# Designing a minibinder for peptide chain release factor 1

The target is peptide chain release factor 1 from Hyphomicrobiales, possibly a single domain of it: MSKKSEDRVARFNTLVKERDELEAAIDGLIADMAEQPEAARRVGAWAADGASTQRYLTLTERLSEVEGDLVDLTRAMAAAADEGRPN

The starting design is a 91-residue minibinder: MSKQEKRLKQLRKELKEREKVAVKLLKKMSLDEAIEVLRMMRKIHKLIHAFQRAIAASGDDDDDEEAQELYRETVEELGKLSEYLKKIANR

In silico complex, binder last:
Amino acid sequence: MSKKSEDRVARFNTLVKERDELEAAIDGLIADMAEQPEAARRVGAWAADGASTQRYLTLTERLSEVEGDLVDLTRAMAAAADEGRPN
Amino acid sequence: MSKQEKRLKQLRKELKEREKVAVKLLKKMSLDEAIEVLRMMRKIHKLIHAFQRAIAASGDDDDDEEAQELYRETVEELGKLSEYLKKIANR
Repeated sequence: MSKKSEDRVARFNTLVKERDELEAAIDGLIADMAEQPEAARRVGAWAADGASTQRYLTLTERLSEVEGDLVDLTRAMAAAADEGRPN
Repeated sequence: MSKQEKRLKQLRKELKEREKVAVKLLKKMSLDEAIEVLRMMRKIHKLIHAFQRAIAASGDDDDDEEAQELYRETVEELGKLSEYLKKIANR
């Protein structure tokens, strides 16, 4: 239809794919940690680097941004659909 | 903004605050404790997302039952996370 409407659909699909990938990555990270109990004994390296926890926080921060963008885009698409119906 | 949107913003803020506390406590955690904290945070994050969707679906109706239930559950889970982190901090 319009280029603007096509751009919104393309962006929506991109955001949904990124959300799904982020959720899978977060769940996979936790599952991988749960399957490796002996890694916990490197407290100094674990505490100083905290690589898994930092990766978790990075992924969840991006997921929160993507979730917010999806809500905003959904509202914009709904508002555009309603422009032909005053009131 | 609506009451429920203010609540959503506050819940995100509170989760972020607990995440910062968790990072500060990493050196006191075993791997099992870190996994449990991550699982608790992940559950809360899923509840916040569900609450956000419920608000959007209800048009920010302050009396929407699903949104109110999700808010209460999220507050409860935040409380559990706070208690767990406090236990680690005081050890």

The site is largely helical. It offers nonpolar surfaces around the target's Ile30, Met33, Trp46 and Tyr56, along with charged residues such as Asp27, Glu67 and Arg75. The binder meets it mainly through helix 2, supported by helix 1.

All structures and binding effects here are model predictions, not experimental findings. Each design makes one substitution in the incumbent, the best binder so far, and is compared with it. The incumbent stays unless a replacement is stated.

## Design 1

Problem: How does His49 to Lys alter predicted recognition of the target?

Solution: Predicted recognition worsens. On helix 2, His49 rests against the target's Glu67 and hydrogen-bonds to it. Lysine keeps the packing and forms salt bridges with the target's Glu23 and Glu67. These may not repay the cost of immobilising and desolvating a flexible, charged side chain.

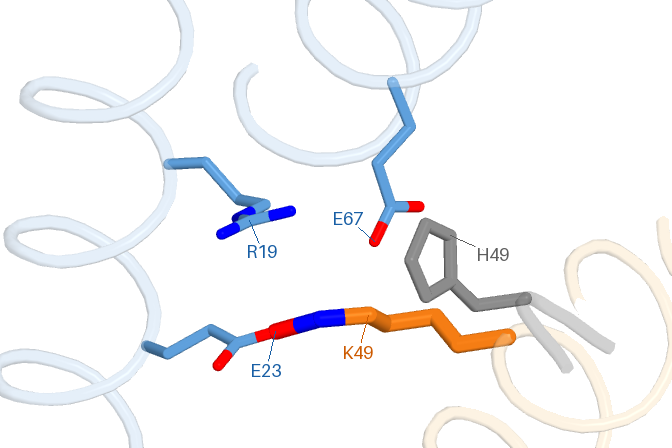
His49 to Lys, with the old side chain in gray, the new one in orange, and target residues Arg19, Glu23 and Glu67 in blue. The close-ups each come from a single predicted structure, whose polar contacts are dashed; the text follows the consensus of the predictions, so the two can differ.

## Design 2

Problem: Is predicted binding diminished in the Leu31 to Trp variant?

Solution: No, it is about the same. Leu31, early in helix 2, touches the target's Met33, Gln36 and Trp46, while tryptophan retains only Met33. The binder also loses Ala34's contact with target Trp46 and His49's hydrogen bond. The large ring may compensate with its nonpolar surface.

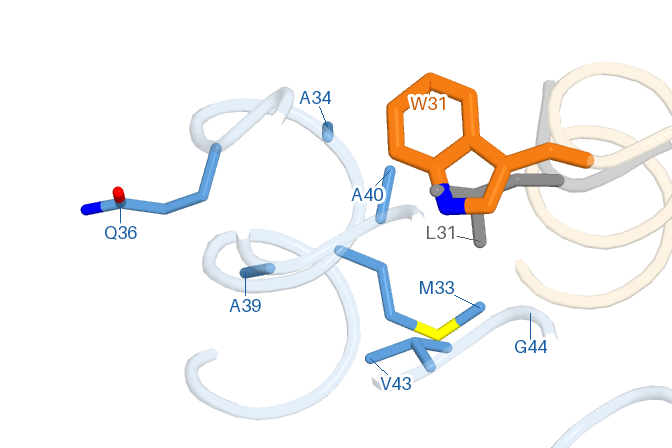
Leu31 to Trp, near target Met33, Ala34 and Gln36.

## Design 3

Problem: Summarise the predicted binding consequence of His45 to Arg.

Solution: Greatly reduced binding is predicted. His45, on helix 2, lies against the target's Leu63 and hydrogen-bonds to its Ser64. Arginine keeps Leu63 but trades the hydrogen bond for a salt bridge to target Glu67. Binder Val23 also replaces Glu19 against target Leu57. A long, charged side chain may fit poorly here and disturb the docking.

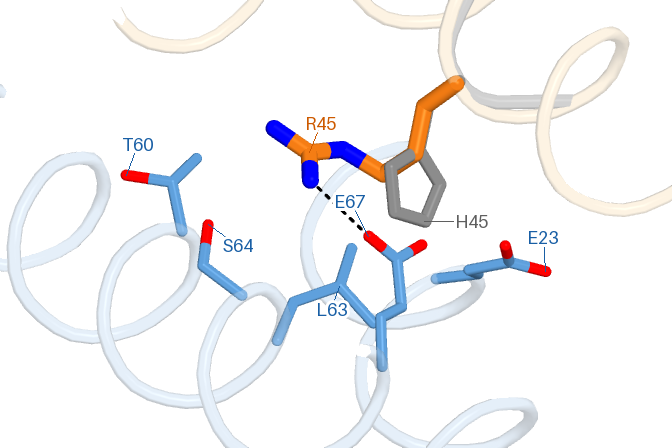
His45 to Arg, with the old binder laid onto the new pose, near target Leu63, Ser64 and Glu67.

## Design 4

Problem: Is predicted binding preserved in the Leu31 to Pro variant?

Solution: No, it is reduced. Proline gives up leucine's contacts with the target's Met33, Gln36 and Trp46 and meets its Arg41 instead. The compact ring probably lacks the reach of leucine or tryptophan, and it also constrains the backbone.

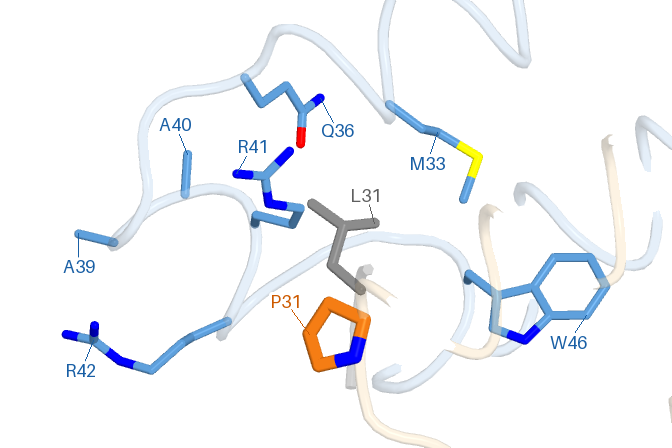
Leu31 to Pro, among target Met33, Gln36, Arg41 and Trp46.

## Design 5

Problem: Does Glu19 to Tyr tend to improve or spoil predicted binding?

Solution: It spoils it badly in the model. Glu19, on helix 1, leans on the target's Leu57. Tyrosine reaches target Tyr56 as well, but binder Met41 loses its own contact with Tyr56, and His49 loses its hydrogen bond. The added packing seems to come at the expense of existing interactions.

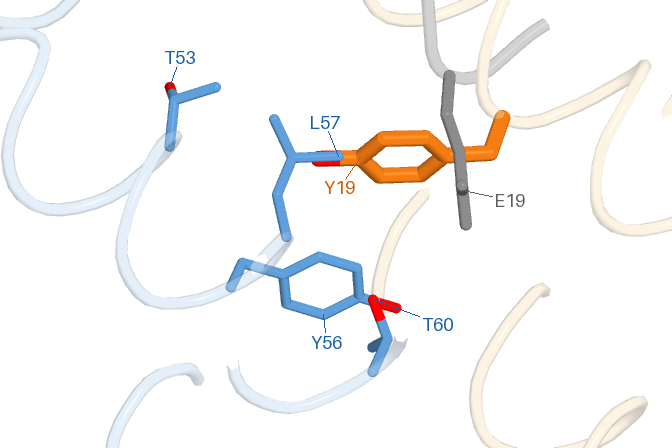
Glu19 to Tyr, beside target Tyr56 and Leu57.

## Design 6

Problem: Does Glu19 to Leu leave predicted binding unchanged?

Solution: No, it goes down sharply. Leucine touches the target's Leu57 just as glutamate does, so the contacts do not explain the drop. Since tyrosine also fares badly, the common cause may be loss of the carboxylate, which could help stabilise the lysine-rich binder.

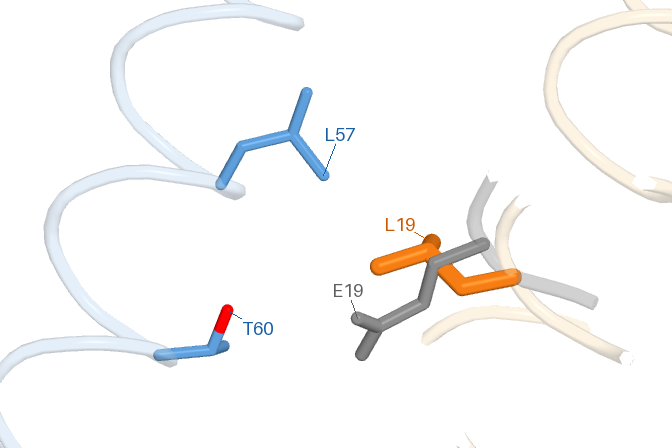
Glu19 to Leu, beside target Leu57 and Thr60.

## Design 7

Problem: How does Lys16 to Leu alter predicted recognition of the target?

Solution: Predicted recognition worsens. Neither side chain at this helix 1 position makes lasting contact with the target, so any explanation is indirect. Lysine may contribute through solvation or longer-range electrostatics.

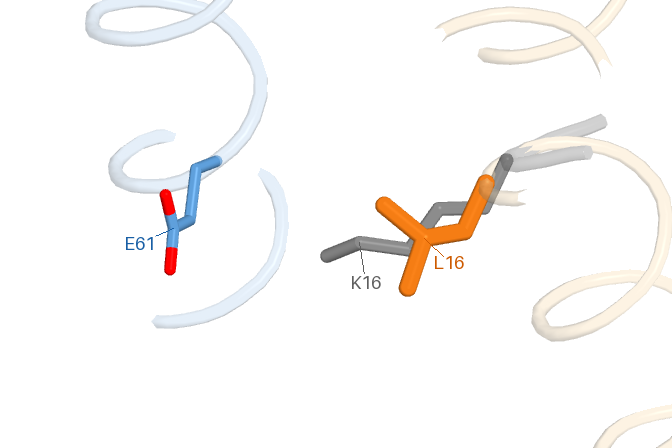
Lys16 to Leu, shown with target Glu61.

## Design 8

Problem: Is predicted binding diminished in the Ala34 to Ser variant?

Solution: Yes, it is diminished. Both residues sit on helix 2 against the target's Trp46. Elsewhere, binder Arg53 gains a salt bridge to target Glu67 as His49 loses its hydrogen bond there. Alanine's methyl probably suits the indole ring better than a hydroxyl does, and alanine is the better helix former.

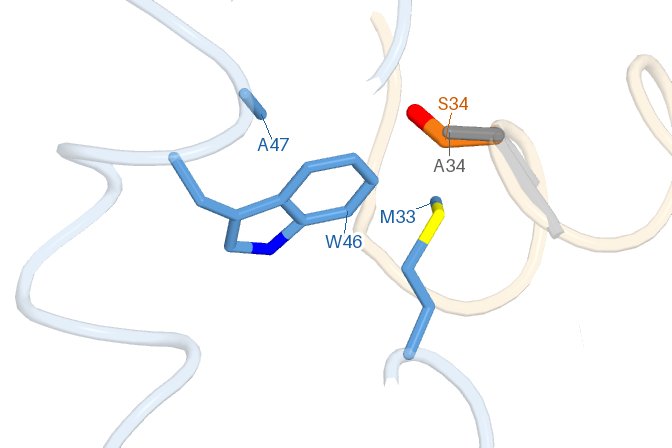
Ala34 to Ser, near target Met33, Trp46 and Ala47.

## Design 9

Problem: Summarise the predicted binding consequence of Lys16 to Arg.

Solution: The model predicts reduced binding. Lysine has no persistent partner, and arginine only grazes the target's Ser64. Arginine preserves the positive charge, so charge alone cannot account for the preference for lysine. The contacts leave the reason open.

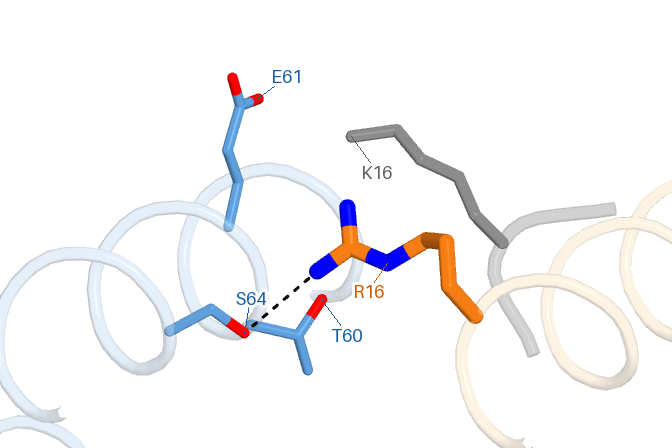
Lys16 to Arg, near target Thr60, Glu61 and Ser64.

## Design 10

Problem: Is predicted binding preserved in the Leu31 to Val variant?

Solution: No, it is reduced. Like proline, valine touches the target's Arg41 in place of its Met33, Gln36 and Trp46. With both smaller residues losing ground and tryptophan holding level, this position appears to need at least leucine's reach.

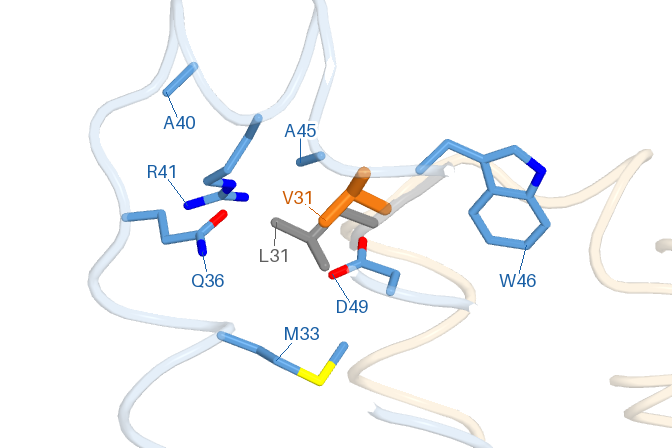
Leu31 to Val, among target Met33, Gln36, Arg41 and Trp46.

## Design 11

Problem: Does His45 to Leu tend to improve or spoil predicted binding?

Solution: It improves it in the model, and this design becomes the incumbent. Leucine gives up histidine's contacts with the target's Leu63 and Ser64 and settles against its Thr60. Binder His49 moves its hydrogen bond from target Glu67 to Ser64, while binder Arg53 forms a salt bridge with Glu67. A modest nonpolar side chain seems to fit here while letting its neighbours take over the polar partners.

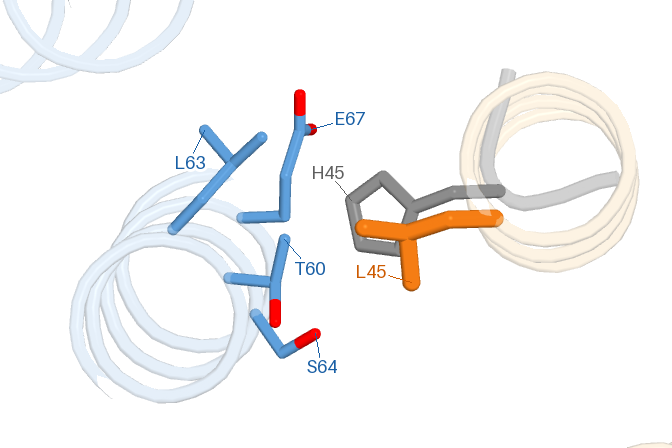
His45 to Leu, near target Thr60, Leu63, Ser64 and Glu67.

## Design 12

Problem: Does Leu45 to Phe leave predicted binding unchanged?

Solution: No, it goes down. Phenylalanine keeps leucine's contact with the target's Thr60 and extends to its Leu63 and Ser64. Binder Arg42 gains packing against target Ile26, but His49 loses Leu63. The ring may crowd its neighbour, which would fit arginine's poor showing at this position.

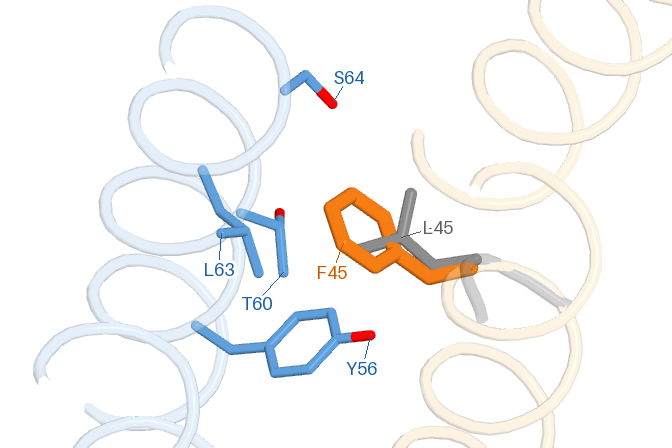
Leu45 to Phe, near target Thr60, Leu63 and Ser64.

## Design 13

Problem: How does Leu26 to His alter predicted recognition of the target?

Solution: Predicted recognition is essentially unchanged. In the incumbent, Leu26 on helix 1 touches the target's Trp46 and Thr53. Histidine keeps Trp46 and exchanges Thr53 for target Ala47. Its ring appears to be an adequate partner for the indole.

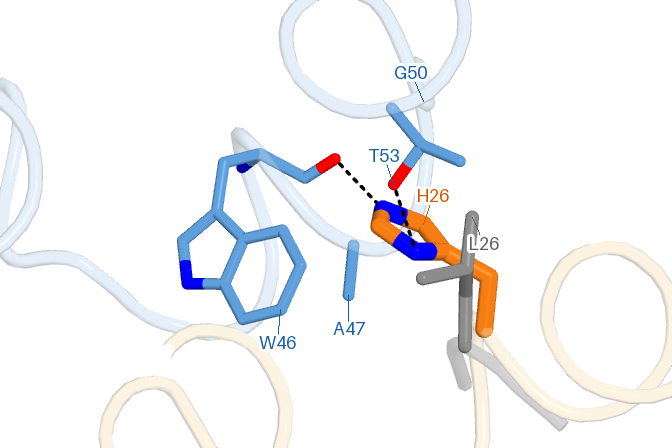
Leu26 to His, near target Trp46, Ala47 and Thr53.

## Design 14

Problem: Is predicted binding diminished in the Leu38 to Glu variant?

Solution: Yes, severely. Leu38, on helix 2, nestles among the target's Ile30, Met33 and Tyr56. With glutamate the model finds no reliable bound arrangement, so new contacts cannot be assigned. Burying a carboxylate in this nonpolar patch is probably too costly.

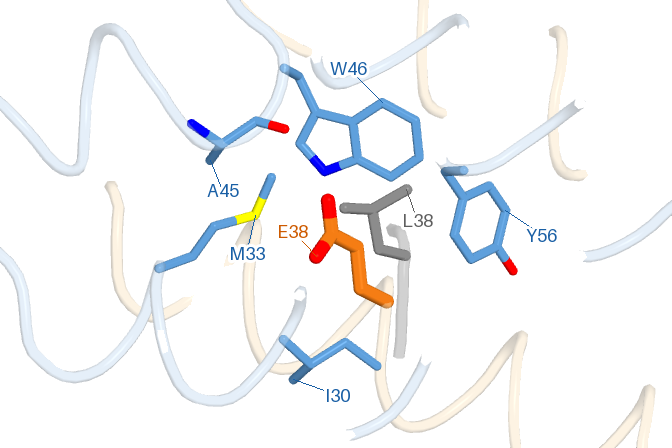
Leu38 to Glu, shown with target Ile30, Met33 and Tyr56.

## Design 15

Problem: Summarise the predicted binding consequence of His49 to Lys, now in the Leu45 background.

Solution: Greatly reduced binding is predicted. His49 now lies against the target's Leu63, Ser64 and Glu67 and hydrogen-bonds to Ser64. Lysine again touches Glu67 and forms salt bridges to it and target Glu23, but abandons Leu63 and Ser64. The penalty exceeds that in design 1, plausibly because histidine now has more to lose.

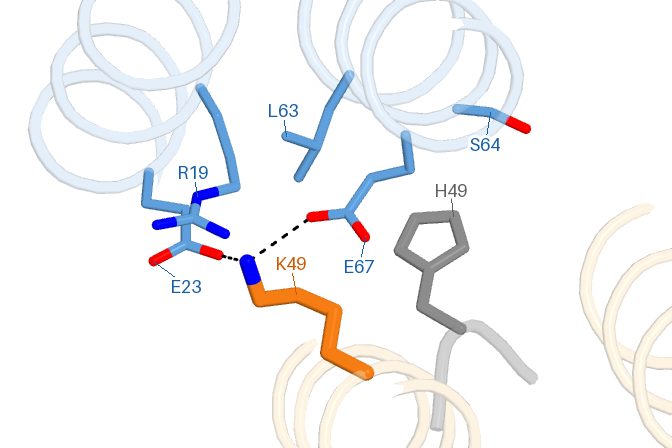
His49 to Lys, near target Glu23, Leu63, Ser64 and Glu67.

## Design 16

Problem: Is predicted binding preserved in the Ile35 to Glu variant?

Solution: No, it is reduced. Both helix 2 residues touch the target's Met33 and Ala34, nonpolar partners that probably suit isoleucine better. Binder Leu38 and Arg39 gain contacts with target Trp46 and Ile30, respectively. However, binder Glu5 loses its salt bridge to target Arg75, and Arg42 its backbone hydrogen bond with target Tyr56.

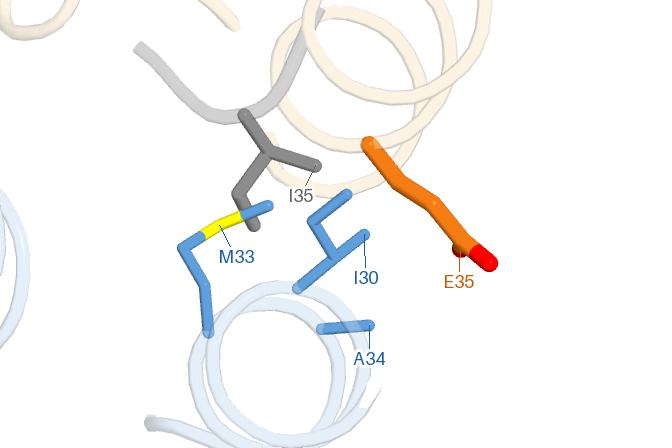
Ile35 to Glu, beside target Ile30, Met33 and Ala34.

## Design 17

Problem: Does Arg12 to His tend to improve or spoil predicted binding?

Solution: It seems to do neither in the model. Both side chains merely brush the target's Ser64 from helix 1, so there is probably little at stake in the exchange.

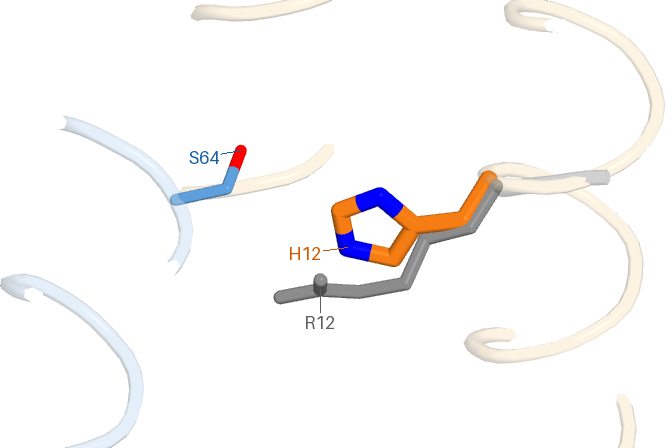
Arg12 to His, shown with target Ser64.

## Design 18

Problem: Does Arg42 to Trp leave predicted binding unchanged?

Solution: No, it goes up, and this design becomes the incumbent. On helix 2, Arg42 forms salt bridges with the target's Glu23 and Asp27, touches its Ile30 and makes a backbone hydrogen bond with its Tyr56. Tryptophan keeps that bond, hydrogen-bonds to Asp27 and spreads across target Glu23, Ile26, Ile30, Tyr56 and Leu63. The indole seems to suit this mixed surface, covering nonpolar groups while still offering a hydrogen-bond donor.

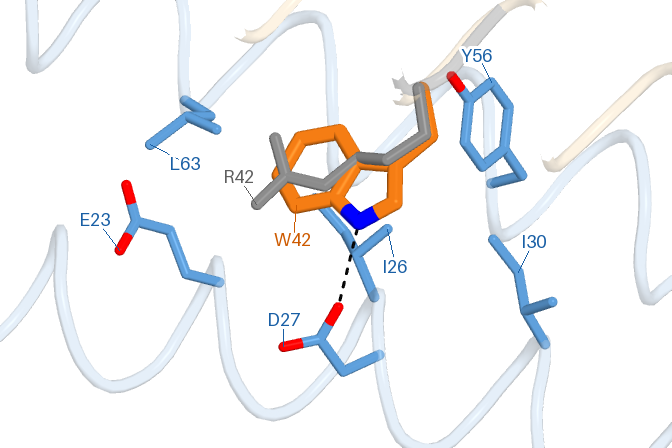
Arg42 to Trp, among target Glu23, Ile26, Asp27, Ile30, Tyr56 and Leu63.

## The resulting binder

The best design overall carries His45 to Leu and Arg42 to Trp. It is predicted to bind far better than the starting design, with a confidently modelled interface.

Its sequence is: MSKQEKRLKQLRKELKEREKVAVKLLKKMSLDEAIEVLRMMWKILKLIHAFQRAIAASGDDDDDEEAQELYRETVEELGKLSEYLKKIANR

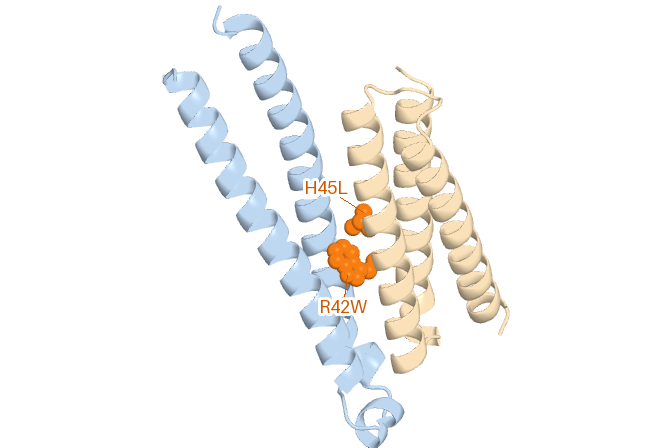
The final complex, with the target in pale blue, the binder in pale orange and the side chains that differ from the start as orange spheres.

## What this target wants

The predictions favor a largely nonpolar face on binder helix 2. Leu38 and Ile35 cover the target's patch around Met33, Ala34 meets target Trp46, and position 31 prefers leucine or something larger. Position 42 benefits from tryptophan, which combines broad packing with a hydrogen bond to target Asp27. Position 45 prefers leucine against target Thr60, leaving His49 to engage target Ser64.

On helix 1, the predictions favor keeping Glu19 and Lys16, for reasons the contacts do not settle, while positions 12 and 26 tolerate histidine. Binder Glu5, Asp32 and Arg53 form modelled salt bridges with target Arg75, Arg41 and Glu67, respectively, though none is tested by substitution.

The predictions argue against glutamate at binder positions 35 and 38, serine at 34, short side chains at 31, bulky ones at 45 and lysine at 49. On this target, an extra salt bridge or a longer list of contacts does not by itself signal better predicted binding.